The target is Rap guanine nucleotide exchange factor 1 (epac-1) from Caenorhabditis elegans.

Target sequence: CGYSVMAGKAEKILEYVLETRIDALGDDISELDVFVEDFILTHDAFMPDNTVCNFLKSYYFRTPYRATRDSITDSCTEEVRCKRRVVQFVYVWCSLLRVNFFLNPVTNSFVEELFCHVIDDRKRLGGMEDILTRIGSIR

Starting minibinder sequence: DPFKLLRKARQYLSEGQHDRALDVLEKALSIDPDDPYVWYFMGWVYRKMGDLEKAAEHFERAVELAPDDELYLKLLARVYEELGRKEEAEKLYERARELE

All structures and binding outcomes described here are computational predictions, not measurements.

## Variant 1: Y40W

The binder swap Y40W is predicted to be advantageous and gives the new baseline. On helix 3, Y40 only grazes target L41 and L96, whereas tryptophan rests against target L41. The larger ring probably reaches this hydrophobic surface better. Elsewhere, binder K74 stops packing against target S30.

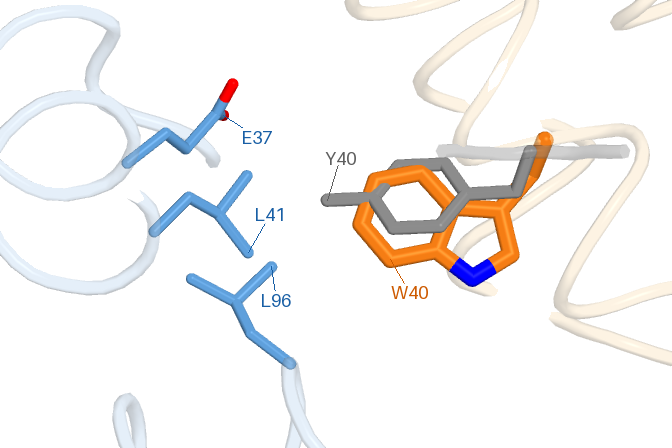
Y40W beside target E37, L41 and L96, with the old side chain in gray, the new one in orange and target residues in blue. Throughout, dashed lines are the polar contacts of just the one model drawn; the description keeps to bonds found in a majority of the models.

## Variant 2: R10F/K48I/K74N

With R10F/K48I/K74N, predicted affinity falls sharply, and the baseline stays. In the baseline, R10 on helix 1 hydrogen-bonds to the backbone of target I40 and L41, K48 on helix 3 forms a salt bridge with target D38, and K74 on helix 5 hydrogen-bonds to target S30. The variant cannot be placed reliably. Removing positive, hydrogen-bonding side chains from an acidic site is a plausible cause, but no single swap can be blamed.

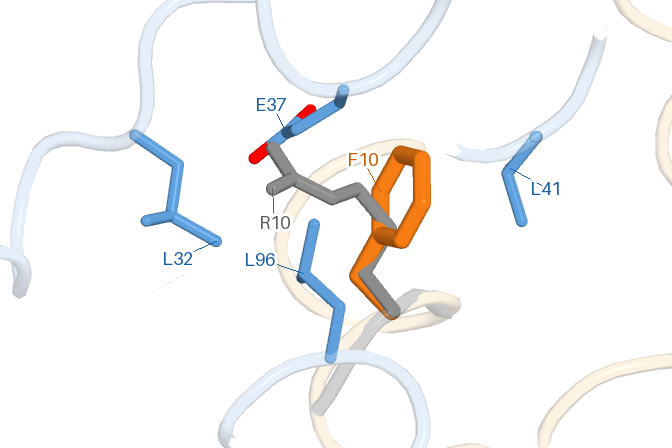
R10F with target L32, E37, L41 and L96, the old binder overlaid on the new pose.

## Variant 3: W40Y/F41L/L75F

W40Y/F41L/L75F is predicted to be severely damaging and is dropped. Beforehand, binder W40 and F41 both lie against target L41, while L75 on helix 5 meets target L32. Shrinking both rings may weaken the hydrophobic cover over target L41, though the new pose is too uncertain to show this.

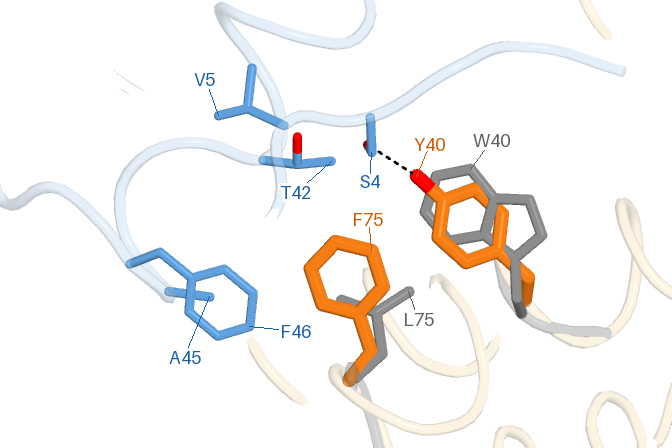
L75F and W40Y with target S4, V5, T42, A45 and F46, the old binder overlaid on the new pose.

## Variant 4: Y37W/W40Y/L75F

Predicted affinity is essentially unchanged by Y37W/W40Y/L75F, so the baseline holds. On helix 3, W37 keeps the tyrosine's hydrogen bond to the target L96 backbone and its packing against target L97 and R98. Binder Y40 trades packing against target L41 for a bond to that same backbone. Binder F75 reaches beyond target L32 to E37 and L96. Since W40Y/L75F is tolerated here, suspicion for the previous collapse shifts toward F41L, at least in that combination.

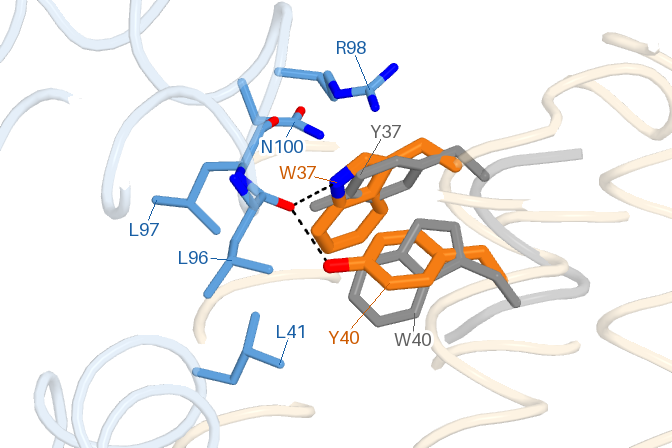
Y37W and W40Y near target L41, L96, L97, R98 and N100.

## Variant 5: W40Y/W44Y/L75F

Predicted affinity rises slightly with W40Y/W44Y/L75F, which becomes the baseline. On helix 3, W44 hydrogen-bonds to target E37; tyrosine bonds to target D38 instead and still covers target L41. Binder F75 again spans target L32, E37 and L96, while binder Y40 makes only glancing contact. The new bond and the broader ring at 75 may together outweigh the packing lost at 40.

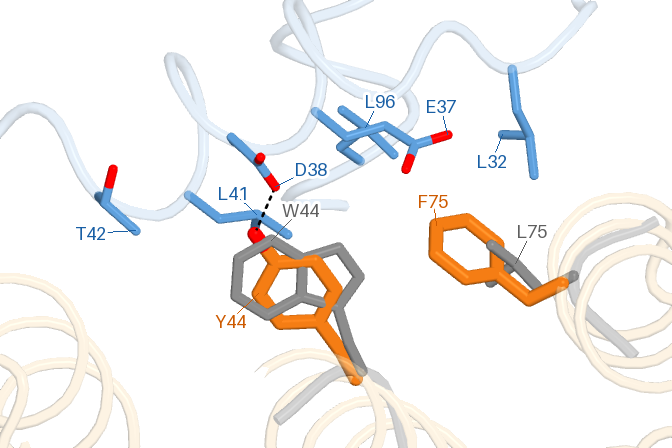
W44Y and L75F among target L32, E37, D38, L41, T42 and L96.

## Variant 6: Y44F

Y44F is predicted to be damaging and is not kept. Phenylalanine lies against target E37, D38 and L41, but lacks the hydroxyl that bonds to target D38. Binder Y40 and R47 gain polar contacts with target E37, while binder E100 loses its bond to target S30. This isolated swap suggests that a ring beside these carboxylates benefits from a hydrogen-bond donor.

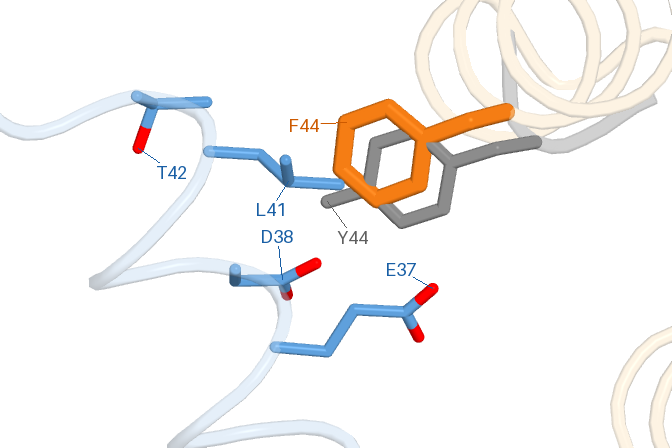
Y44F beside target E37, D38, L41 and T42.

## Variant 7: Y44W/L71I

Predicted affinity probably falls with Y44W/L71I, leaving the baseline in place. Binder W44 bonds to target E37 rather than D38. On helix 5, I71 touches target R98 just as leucine does. The hydrogen bond to the target L96 backbone passes from binder Y37 to Y40, and helix 1 loses packing against target T42 and A45. The bulkier ring may shift how the binder sits, but its effect is not isolated.

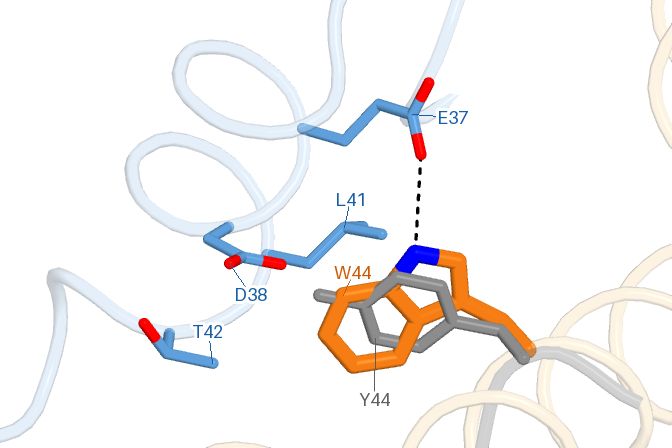
Y44W next to target E37, D38, L41 and T42.

## Variant 8: Y44W/R47K

Y44W/R47K is predicted to be damaging, with some doubt, and is set aside. Tryptophan lies against target D38 and L41 without the tyrosine's hydrogen bond. On helix 3, R47 only brushes target V34, and lysine finds no lasting partner. This variant and the previous one both lose the bond to target D38 and the contact of binder L13 with target T42, which tentatively implicates Y44W.

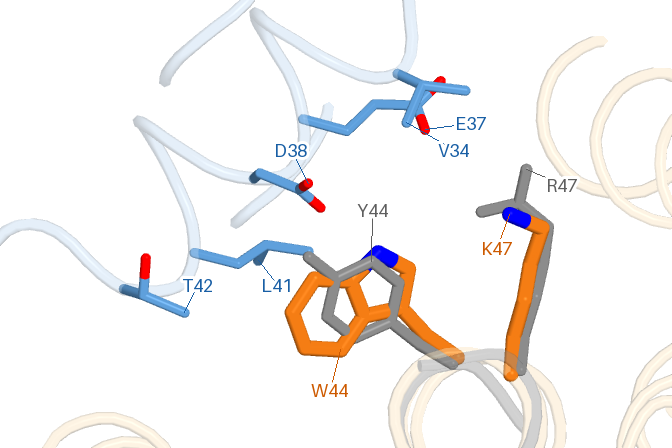
Y44W and R47K with target V34, E37, D38, L41 and T42.

## Variant 9: L6W/K48R/E94R

With L6W/K48R/E94R, predicted affinity rises, and all three swaps enter the baseline. On helix 1, W6 keeps leucine's contact with target N100 and adds target L97. Binder R48 loses the lysine's salt bridge to target D38, and position 94 on helix 6 has no stable target contact either way. Binder F3 gains packing against target N104, and binder R10 a bond to target H43. A better-seated helix 1 could explain the gain, though the credit cannot be divided.

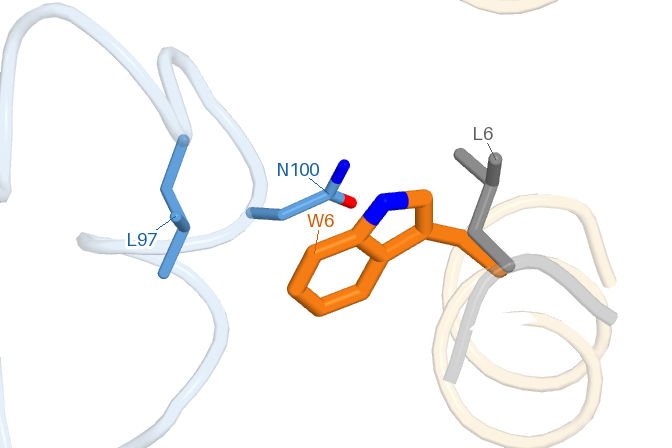
L6W against target L97 and N100.

## Variant 10: W6L/Y44W/R94E

W6L/Y44W/R94E is predicted to be tolerated, and the baseline is unchanged. Binder L6 hardly reaches target N100, and position 94 stays out of contact. Binder W44 gives up the bond to target D38 but spreads over target E37, L41 and L96. New bonds from binder Y37 and Y40 to the target backbone may compensate, so the cost of tryptophan at 44 seems to depend on context.

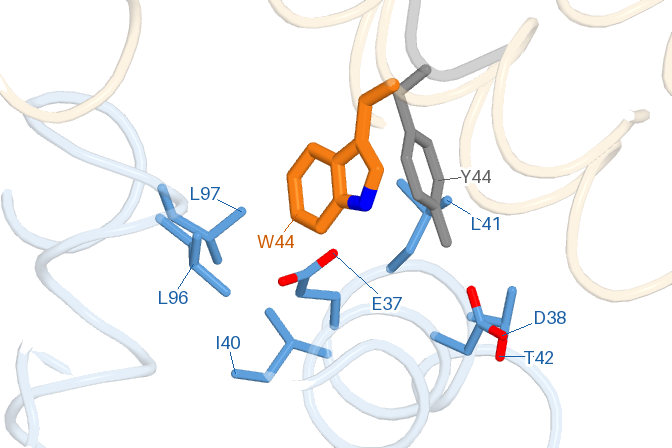
Y44W amid target E37, D38, I40, L41, T42, L96 and L97.

## Variant 11: R10Y/S14L/K74S

A large fall in predicted affinity follows R10Y/S14L/K74S, which is discarded. In the baseline, R10 bonds to target H43 and the backbone of target I40 and L41, S14 on helix 1 sits against target T42 and A45, and binder K74 engages target S30 and L32. No dependable pose emerges afterward. As in variant 2, binder R10 and K74 disappear together, suggesting that at least one matters.

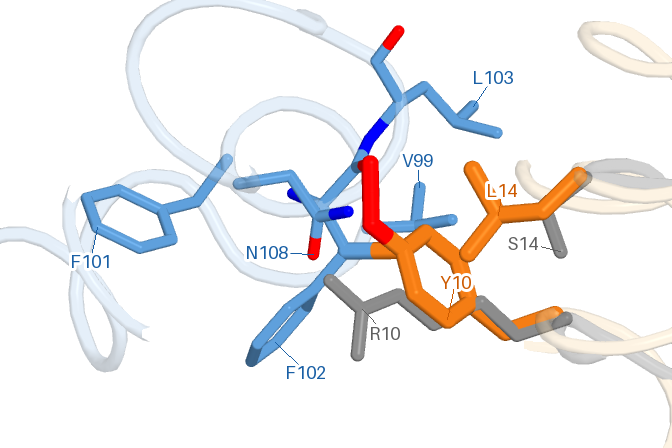
R10Y and S14L with target V99, F101, F102, L103 and N108, the old binder overlaid on the new pose.

## Variant 12: W6L/Y40W/R94E

W6L/Y40W/R94E is predicted to be slightly advantageous and is carried forward. Binder W40 turns glancing contact with target L41 and L96 into packing, and binder F41 regains target L41. Binder L6 gives up most of the tryptophan's contact, and E94 has no steady partner. Together with variant 1, this suggests that the larger ring at 40 suits the target's leucines.

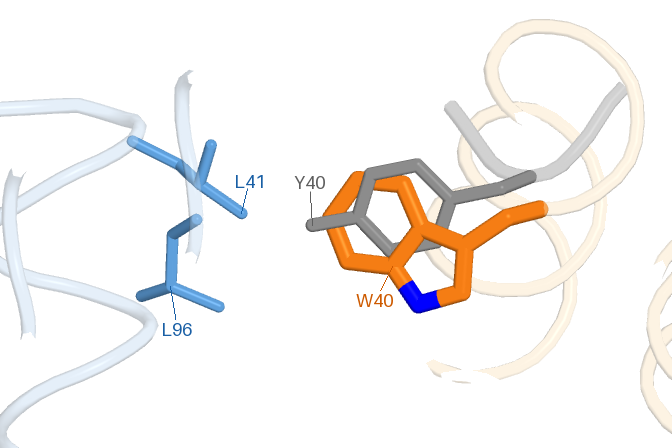
Y40W beside target L41 and L96.

## Variant 13: R10Y/L13N/S14H

Predicted affinity falls steeply with R10Y/L13N/S14H, all on helix 1, so the baseline stands. Binder Y10 rests on target L41 but loses the arginine's salt bridge to target D44 and bond to the target I40 backbone. Binder N13 scarcely meets target T42, where leucine packs, while binder H14 spreads over target T42, A45 and F46. The added ring contacts apparently cannot replace what is lost. Binder K74 is retained here, which strengthens the case for R10 without isolating it.

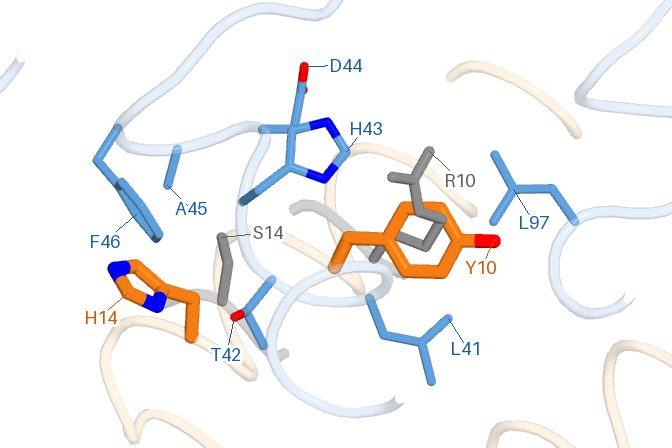
R10Y and S14H near target L41, T42, H43, D44, A45, F46 and L97.

## Variant 14: S14G/E100K

S14G/E100K brings a slight rise in predicted affinity and becomes the baseline. Glycine loosens the contact with target T42, while binder F3 regains target N104 and binder R10 trades its bond to target I40 for packing against target L41. At the binder's C-terminus, E100 bonds to target S30 but lies near the like-charged target D28; lysine only skims both. Relief of that repulsion may help, though either swap could be responsible.

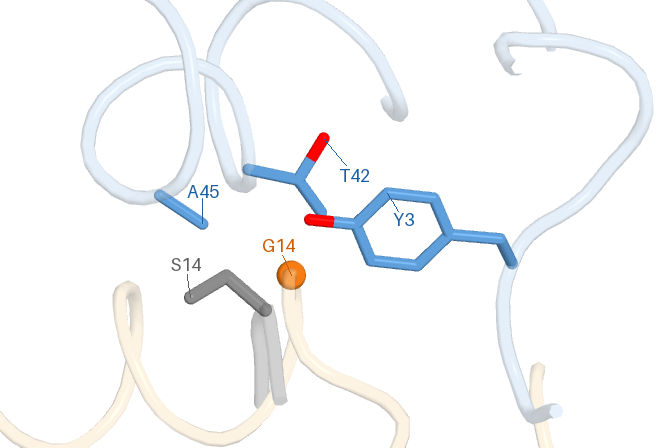
S14G near target Y3, T42 and A45.

## Variant 15: F3H/F75I

F3H/F75I is predicted to be highly damaging and is not adopted. On helix 1, F3 lies against target N100, L103 and N104; histidine stays engaged, touching target V99 and L103 and bonding to target N100. Binder I75 only brushes target E37, losing the phenylalanine's packing across target L32, E37 and L96. The shorter, branched side chain probably leaves this patch uncovered, although a more polar residue at 3 may also contribute.

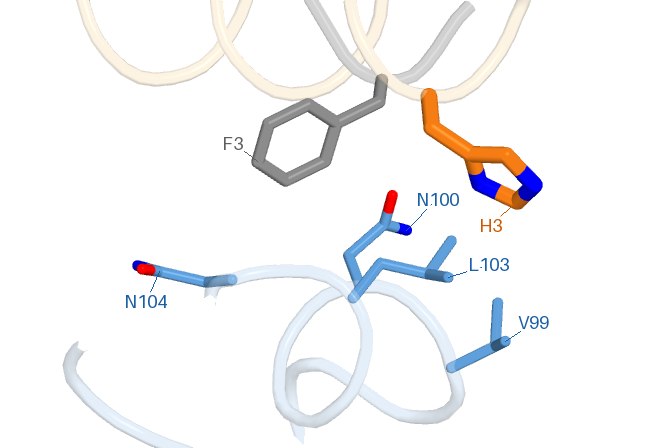
F3H beside target V99, N100, L103 and N104.

## What the target wants

The best design is variant 14, which carries S14G/Y40W/W44Y/K48R/L75F/E100K relative to the start. Its predicted affinity is far higher, and its interface is modelled with confidence.

Final sequence: DPFKLLRKARQYLGEGQHDRALDVLEKALSIDPDDPYVWWFMGYVYRRMGDLEKAAEHFERAVELAPDDELYLKFLARVYEELGRKEEAEKLYERARELK

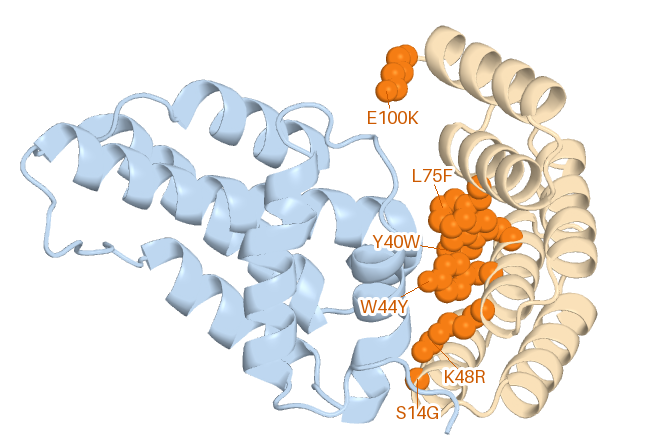
The whole final complex, with the target in pale blue, the binder in pale orange and side chains that differ from the start as orange spheres.

The predictions favor aromatic cover for the target's leucines. Binder W40, F41 and Y44 gather around target L41, binder F75 spans target L32 and L96, and binder Y37 lies along target L96 to R98 while bonding to the backbone. Tyrosine is the preferred ring at 44, apparently because it combines packing with a hydrogen bond to target D38. On helix 1, F3 and L13 add nonpolar contact with target L103 and T42, respectively.

Around this core, the predictions favor complementary charges and hydrogen-bond donors. Binder R7, R10 and R78 pair with target D49, D44 and E37, respectively, binder D69 pairs with target R98, and binder K74 bonds to target S30. A salt bridge from binder position 48 appears dispensable.

The clearest thing to avoid is phenylalanine at binder position 44. Combined swaps also argue, less directly, against an aromatic in place of R10, a bulky residue at 14, a short polar one at 13 or 74, leucine at 41, isoleucine at 75 and perhaps a negative charge near target D28.